Minibinder design against a DUF4440 domain-containing protein

The target was an actinomycete protein containing a DUF4440 domain.

Target sequence: MPEVSTSDRAAVEAVVARFFAAFVSGPDAAERAADLRAVLLPQALVVRTAPADPAGPTTYDVEGFIAPRVALLASGTMTDFREWVVAGRTDLAGDIAQHWCTYAKSWHQDGAEVTGSGTKSIQLVRTADGWRISAVAWVDDPA

Starting binder, a 66-residue minibinder: SSSDDDDEEERILKEMIRILRRLLRRLKSSPKSGSAANRRAIQFIQFLIEMLNNFLQAVRARKRQQ

Computed backbone of the complex, before any changes:
Amino acid sequence: MPEVSTSDRAAVEAVVARFFAAFVSGPDAAERAADLRAVLLPQALVVRTAPADPAGPTTYDVEGFIAPRVALLASGTMTDFREWVVAGRTDLAGDIAQHWCTYAKSWHQDGAEVTGSGTKSIQLVRTADGWRISAVAWVDDPA
Amino acid sequence: SSSDDDDEEERILKEMIRILRRLLRRLKSSPKSGSAANRRAIQFIQFLIEMLNNFLQAVRARKRQQ
Repeated sequence: MPEVSTSDRAAVEAVVARFFAAFVSGPDAAERAADLRAVLLPQALVVRTAPADPAGPTTYDVEGFIAPRVALLASGTMTDFREWVVAGRTDLAGDIAQHWCTYAKSWHQDGAEVTGSGTKSIQLVRTADGWRISAVAWVDDPA
Repeated sequence: SSSDDDDEEERILKEMIRILRRLLRRLKSSPKSGSAANRRAIQFIQFLIEMLNNFLQAVRARKRQQ
């Protein structure tokens, strides 16, 4: 049996990596929607925050988060889209985990190379089907 | 000039975002904010704001690279 905490940490980080890898532009974007549904609990809480926004944070359900983003990524408006973890940590206790990370993203749009960055807080739980994301909150750094 | 066109595009995008944020705030404060229709509208408007921010970032990147 491999080390239990190493195996659990690797499994959690694989789910997080699968979540980030799902955001691709082009014809594969629709297939990647299946990856997002596979890593998120059906009732996962997805929250975008923006410190300067007087409306406060916005909560998405899973389909409200996935469907329009996948449509945008498939549309050709953005090309060579990538998003990845820059630095993160994973903490585990029993059947709960958290992943706190900074991320970067890049793509081409409207004749320009565009980059972005931010911070994601990702909550996970172990289920009968493996580790699943129960909540994501994020904030994009200002451009 | 193309610099003036980029400045105008940026101004228009900022104004669109401001208007949508005001709508979003009104929907979130509505007595019907918990309804399925209002929740879907709130989520969609937030996504539109994010999409417009992507365009705004592209305009700003173009201006820095010119």

The target's site ran from a loop (Asp53 to Pro57), across strands bearing Arg48, Thr58 and Tyr60 and a helix bearing Pro68, Arg69 and Leu72, to the area around Trp107 and Asp110. The binder's first helix met the loop, and its second lay along the rest.

All structures and effects on binding here came from calculation, not experiment. Each step mutated the best design so far, called the parent, and was judged against it.

1. Gln43→Asp + Ala58→Met + Arg62→Met was predicted to be strongly destabilizing for binding. In the parent, these second-helix residues had met the target's Tyr60, Gln109 and Asp110, respectively. Methionine could not replace the salt bridge from Arg62 to Asp110, but the variant could not be placed reliably, so the cause remained open.

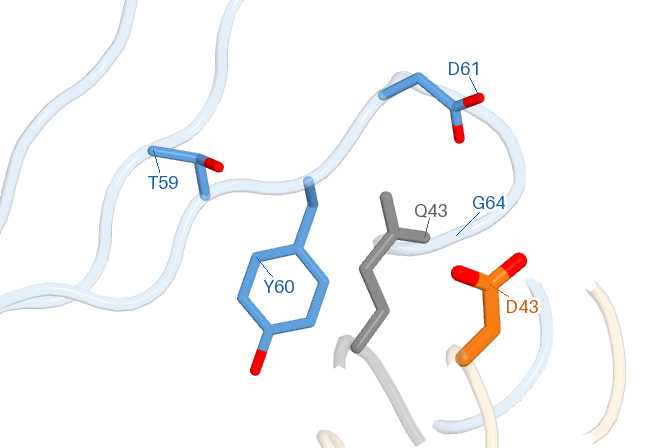
Gln43→Asp near the target's Tyr60 and Asp61, with the old side chain gray, the new one orange and target residues blue. Throughout, dashed lines are the polar contacts of just the one model drawn; some don't hold up in repeat predictions, and the text doesn't count them.

2. The Leu24→Gly substitution reduced predicted affinity. Leucine had reached from the first helix to Ala55 in the target's loop, whereas glycine kept no lasting contact. The loss of nonpolar surface was a likely cost, as was glycine's poor ability to sustain a helix.

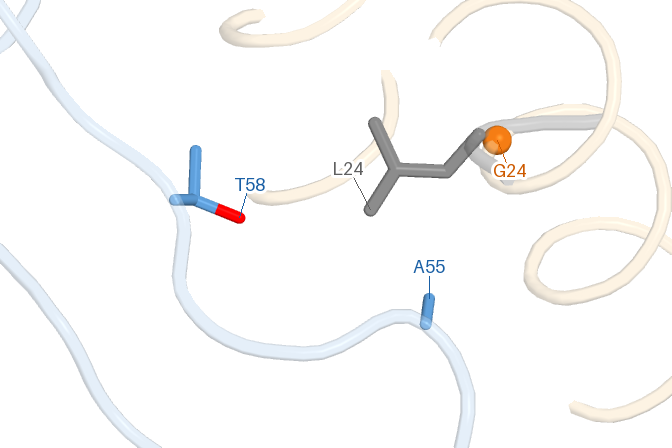
Leu24→Gly beside the target's Ala55 and Thr58.

3. Arg21→Tyr + Glu50→Leu + Asn53→Asp was computed to be detrimental. Tyr21 exchanged a salt bridge with the target's Asp53 for a hydrogen bond to its Arg48. Leu50 lay against the target's Pro68 and Arg69, giving up glutamate's salt bridges to Arg48 and Arg69 and hydrogen bond to Tyr60. The binder's new Asp53 paired with Arg48 but also approached the target's like-charged Asp140. Losing the Glu50 network may have outweighed the gains.

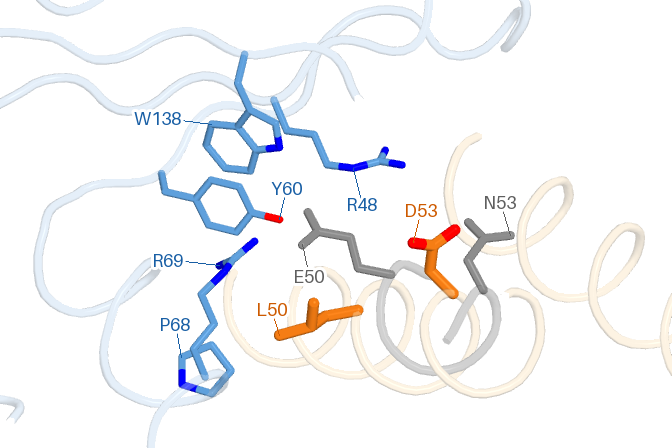
Glu50→Leu + Asn53→Asp among the target's Arg48, Tyr60, Pro68 and Arg69.

4. Introducing Arg21→Glu + Ala58→Ser + Arg62→Asn sharply lowered predicted binding. The two arginines had paired with the target's Asp53 and Asp110, and Ala58 had rested on its Gln109. Removing both positive charges, and reversing one, plausibly suited these acidic partners badly, though no dependable model of the complex emerged.

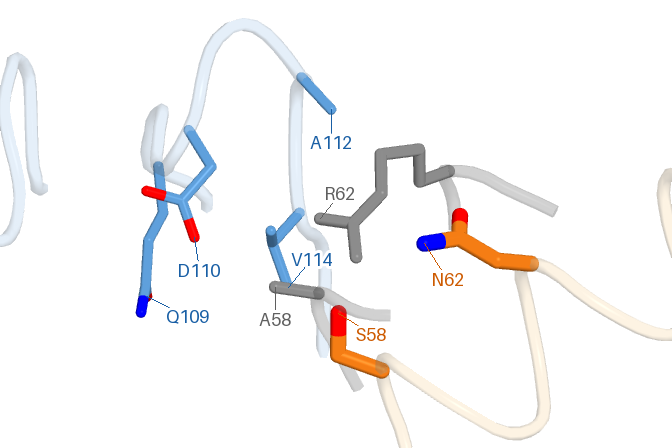
Ala58→Ser + Arg62→Asn near the target's Gln109 and Asp110.

5. With Leu23→Ala + Lys28→Arg + Met51→Leu in place, the binder was predicted to underperform the parent. Lys28 had hydrogen-bonded to the target's Thr58 and the backbone of Ala55, Gly56 and Pro57. Met51 had touched the target's Leu72, while Leu23 had no stable partner. Arginine's broad, flat tip might fit the loop less well than lysine's compact amine, but the variant's placement was too uncertain to tell.

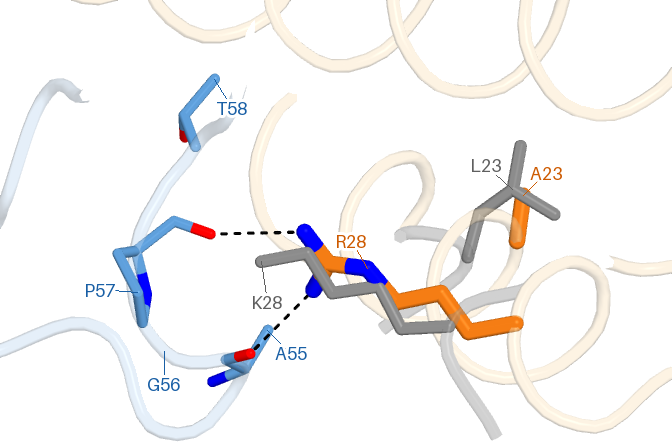
Lys28→Arg + Leu23→Ala, with the target's Ala55, Gly56, Pro57 and Thr58.

6. Leu24→Phe was destabilizing for binding in the prediction. Leucine's contact with the target's Ala55 gave way to an unresolved binding arrangement. Since both glycine and phenylalanine fared worse, the position seemed to need a particular size and shape as well as nonpolar character.

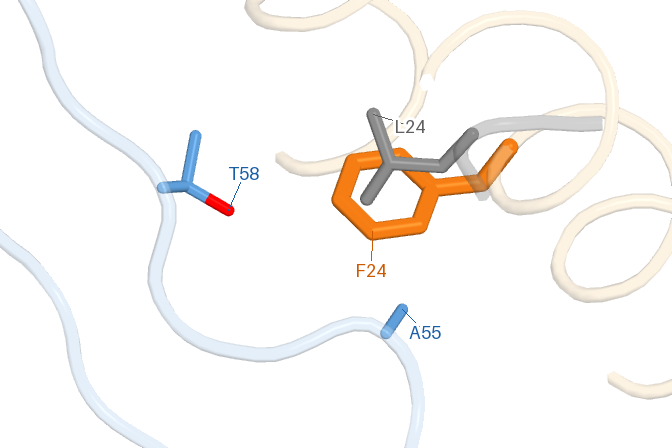
Leu24→Phe beside the target's Ala55 and Thr58.

7. The Asn54→Ile substitution greatly enhanced predicted affinity, and the variant became the parent. Both residues lay against the target's Trp107, but isoleucine offered the ring hydrocarbon in place of an amide that is probably costly to bury. Along the same helix, Gln43 gained a hydrogen bond to the backbone of the target's Asp61, the Phe47 backbone bonded to its Tyr60, and Phe55 reached its Leu72. Meanwhile, Leu24 and Lys28 lost some of their hold on the loop.

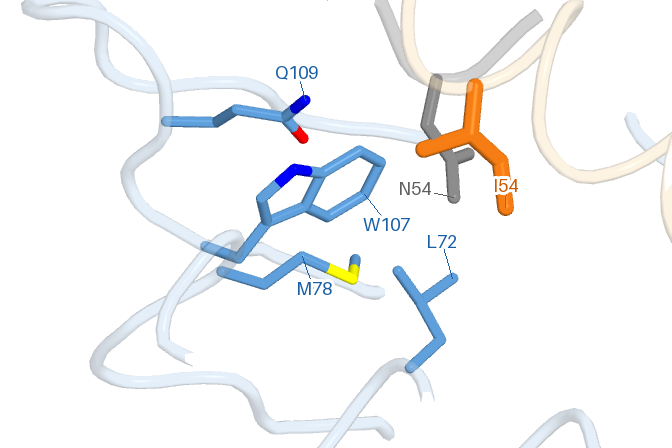
Asn54→Ile among the target's Leu72, Met78, Trp107 and Gln109.

8. The Glu50→Met variant was computed to be detrimental. Methionine settled against the target's Pro68, Arg69 and Leu72, but gave up glutamate's hydrogen bond to Tyr60, salt bridge to Arg69 and contact with Arg48. As with leucine in step 3, nonpolar contact seemed a poor exchange for a carboxylate between two arginines.

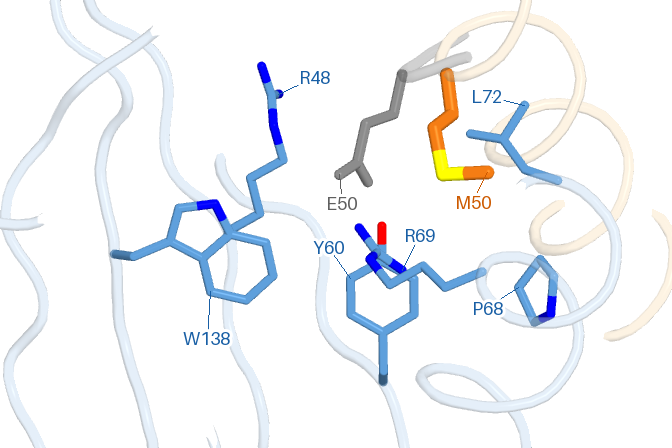
Glu50→Met among the target's Arg48, Tyr60, Pro68, Arg69 and Leu72.

9. Introducing Leu24→Ala + Ile54→Phe + Gln57→Ala lowered predicted binding. Phe54 extended beyond the target's Trp107 to its Leu72 and Met78. Ala57 only grazed the target, where glutamine had contacted Val114 and Ala143 and bonded to the Thr115 backbone. Position 24 had no persistent contact before or after. With gains and losses mixed, no single mutation could be blamed.

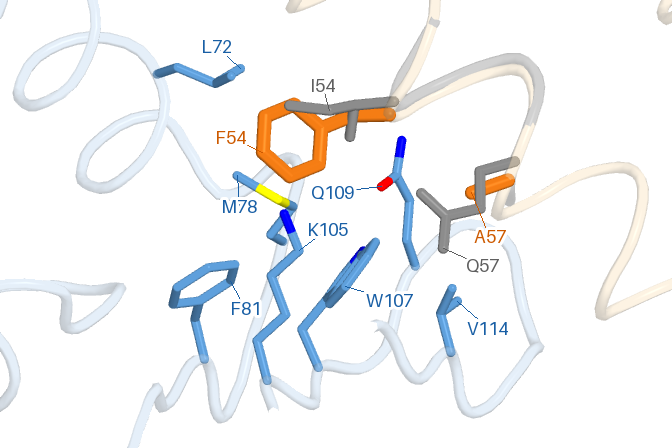
Ile54→Phe + Gln57→Ala near the target's Leu72, Met78, Trp107 and Val114.

10. With Phe44→Tyr + Phe47→Tyr + Gln57→Asp, the modelled binder fell far short of the parent. Phe44 had touched the target's Pro68, Phe47 had covered its Pro68, Arg69 and Leu72, and Gln57 had lain by its Val114. Hydroxyls and a new charge may have been hard to bury on these largely nonpolar surfaces, but there was no trustworthy complex to inspect.

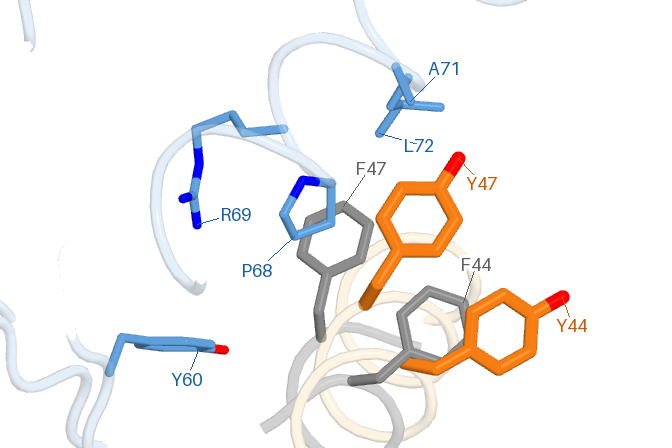
Phe47→Tyr + Phe44→Tyr near the target's Tyr60, Pro68, Arg69 and Leu72.

11. Arg21→Gln + Asn53→Glu + Gln57→Ala was predicted to stabilize binding, and all three mutations were carried forward. The binder's Glu53 formed a salt bridge with the target's Arg48, where asparagine had held no regular contact. Gln21 gave up the bridge to the target's Asp53 and Ala57 only brushed its Val114, while Leu24 and Arg25 returned to the loop. The new charge pair was a plausible source of the gain, though it was not tested alone.

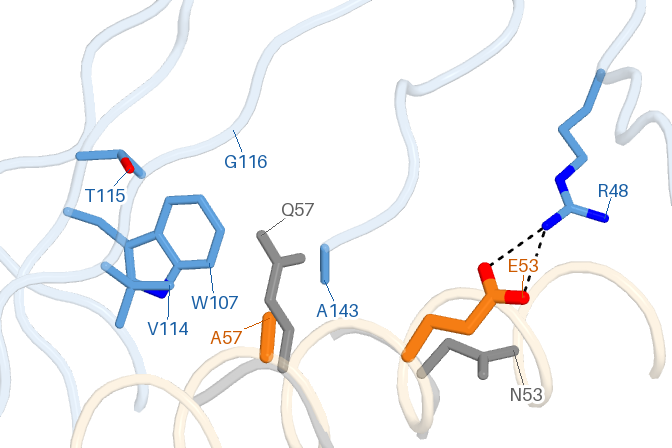
Gln57→Ala + Asn53→Glu, with the target's Arg48, Trp107, Val114 and Ala143.

12. The Glu8→Ala + Arg25→Val + Ile54→Phe substitutions enhanced predicted affinity and gave the next parent. Isoleucine had touched the target's Met78 and Trp107, and the larger ring added Leu72 and Phe81. Val25 kept arginine's contacts with the target's Pro54 and Ala55, and position 8 stayed clear of the interface. Fuller coverage of the hydrophobic patch probably helped, although the credit belonged to the set. Phe54 and Ala57 had now both appeared in improved designs, casting suspicion on Leu24→Ala in step 9.

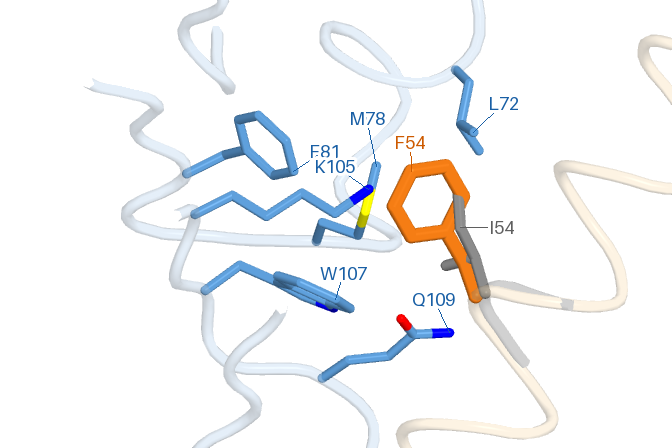
Ile54→Phe among the target's Leu72, Met78, Phe81 and Trp107.

13. The Glu9→Gln + Ile42→Leu + Glu50→Asn variant was computed to be highly detrimental. Glu9 had sat near the target's like-charged Asp110, and Ile42 had only skimmed its Thr58. The variant's position on the target was uncertain, but the shorter, neutral Asn50 could not reproduce glutamate's salt bridges to Arg48 and Arg69. Given step 8, it was the leading suspect.

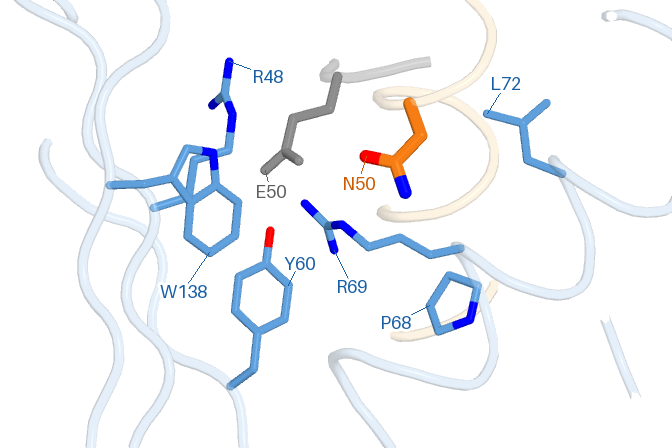
Glu50→Asn among the target's Arg48, Tyr60 and Arg69.

14. Introducing Gln43→Thr + Gln46→Asn + Glu53→Lys lowered predicted binding steeply. Thr43 scarcely reached the target's Tyr60 and lost the bond to its Asp61 backbone. Asn46 still bonded to the target's Thr58 but no longer met Arg48 or Tyr60. Lys53 found a salt bridge with the target's Asp53, yet put a positive charge beside Arg48. Shortened reach and charge repulsion could both have contributed.

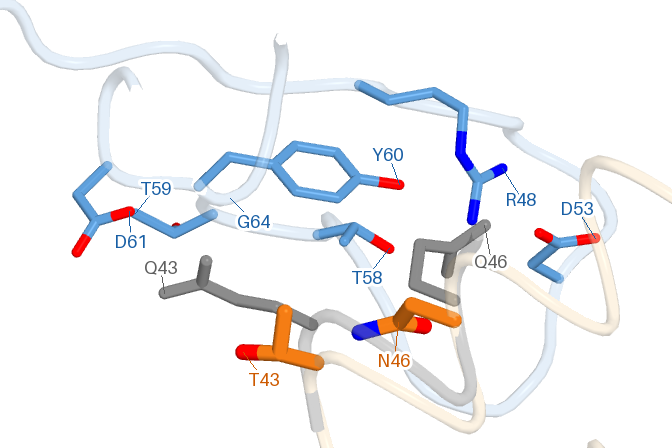
Gln46→Asn + Gln43→Thr near the target's Arg48, Thr58, Tyr60 and Asp61.

15. With Leu24→Ala alone, the binder was expected to bind less well than the parent. Alanine hardly reached the target's Ala55, and nearby Lys28 lost its hydrogen bond to the target's Gly56 backbone. Because alanine favors helices, lost side-chain bulk was a likelier explanation than helix disruption. Leucine had now outperformed two smaller residues and a larger one.

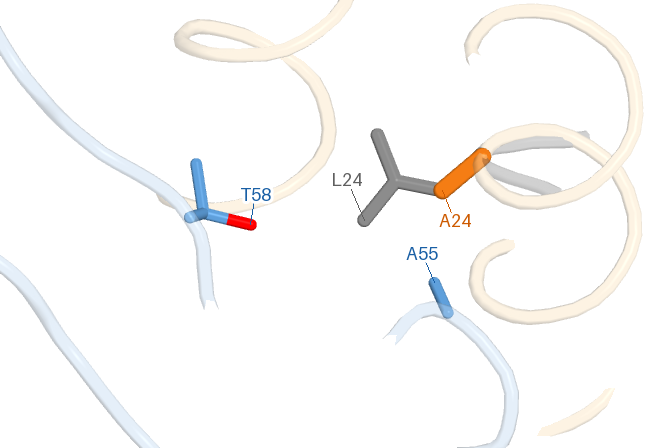
Leu24→Ala beside the target's Ala55 and Thr58.

16. Gln21→Arg + Gln46→Met + Phe47→Leu was strongly destabilizing for modelled binding. Arg21 added contact with the target's Asp53, but no salt bridge. Met46 retained only contact with the target's Thr58, without the hydrogen bond, and Leu47 kept Pro68 while losing Tyr60, Arg69 and Leu72. Gln43 also let go of its partners. The middle of the interface seemed to depend on the amide, the broad ring, or both.

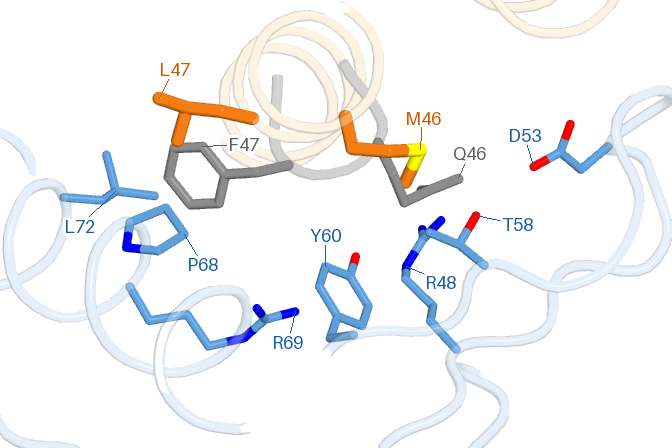
Gln46→Met + Phe47→Leu among the target's Arg48, Thr58, Tyr60, Pro68, Arg69 and Leu72.

17. The Asp7→Glu + Leu48→Gln + Lys63→Leu substitutions were about neutral for predicted affinity, and the parent was kept. None of the original residues had held a steady target contact. The binder adopted a different pose, however, with its Gln48 hydrogen-bonded to the target's Ser134. The similar outcome therefore did not show that the original interface tolerated these mutations.

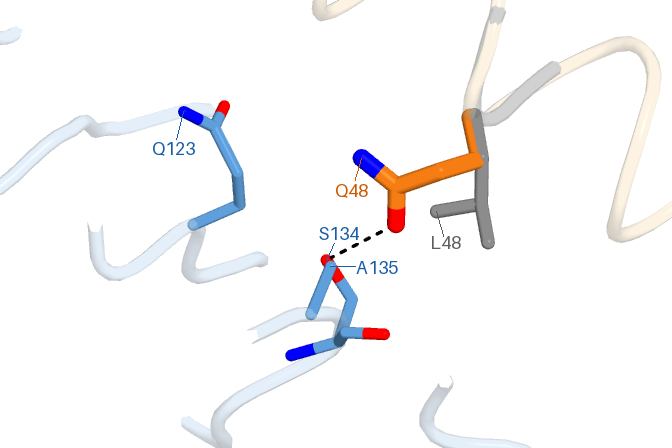
Leu48→Gln near the target's Gln123, Ser134 and Ala135, with the old binder laid onto the new pose.

18. The Met51→Val variant was computed to make little difference and was not retained. Methionine had rested against the target's Leu72, which the shorter valine only grazed, and Gln43 lost its bond to the target's Asp61 backbone. Since Phe47 and Phe54 also covered Leu72, methionine's contact may have been largely redundant.

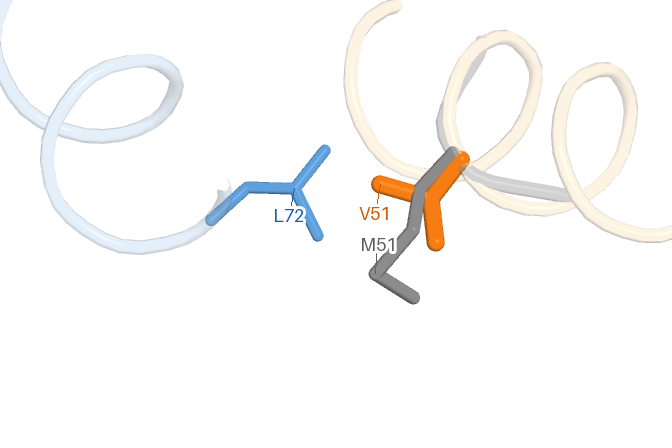
Met51→Val beside the target's Leu72.

19. Introducing Phe55→Lys left predicted binding essentially intact, and the parent again stood. Phenylalanine had lain on the target's Thr77, whereas lysine formed a salt bridge with its Asp110. The binder's Gln65 also lost contact with the target's Ala112. The new charge pair may have roughly repaid the lost packing.

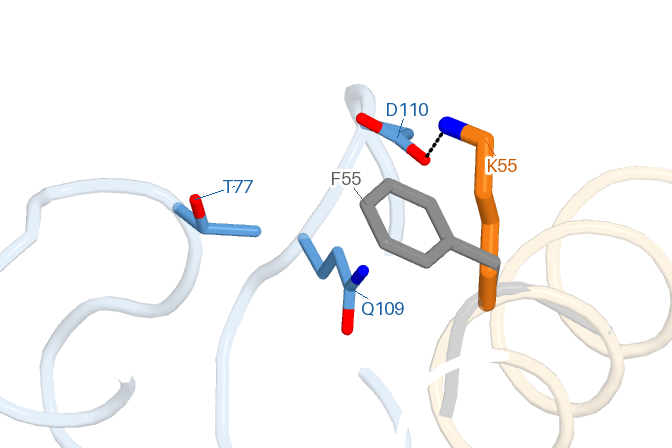
Phe55→Lys near the target's Thr77, Gln109 and Asp110.

The best design came from step 12. It differed from the start by Glu8→Ala + Arg21→Gln + Arg25→Val + Asn53→Glu + Asn54→Phe + Gln57→Ala, and was predicted to bind far better, with a confidently modelled interface.

Final sequence: SSSDDDDAEERILKEMIRILQRLLVRLKSSPKSGSAANRRAIQFIQFLIEMLEFFLAAVRARKRQQ

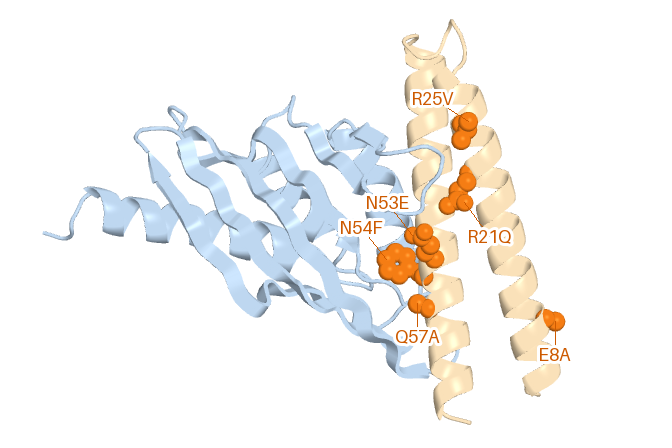
The whole final complex, with the target pale blue, the binder pale orange and side chains that differ from the start as orange spheres.

The predictions favored a second helix that matched two neighboring target surfaces, one hydrophobic and one positively charged. The patch around the target's Trp107 called for a nonpolar residue at binder position 54: isoleucine gave the only large gain from a single mutation, and phenylalanine served in the best design. The target's Arg48 and Arg69 called for glutamate at binder position 50, with a second glutamate at 53 also pairing with Arg48. With less isolated evidence, the predictions favored keeping the binder's Phe47 over the target's helix and the long amides of Gln43 and Gln46 along its strand.

At the target's loop, the preferred residue was leucine at binder position 24, with Lys28 supplying hydrogen bonds. At the far end, the binder's Arg62 met the target's Asp110, and both variants lacking it fared badly, though each carried other mutations. Binder positions 51 and 55 were more permissive. The changes to avoid were removing the charge at 50 and shrinking or enlarging Leu24, and probably also placing a positive charge at 53 or shortening the side chains at 43, 46 and 47.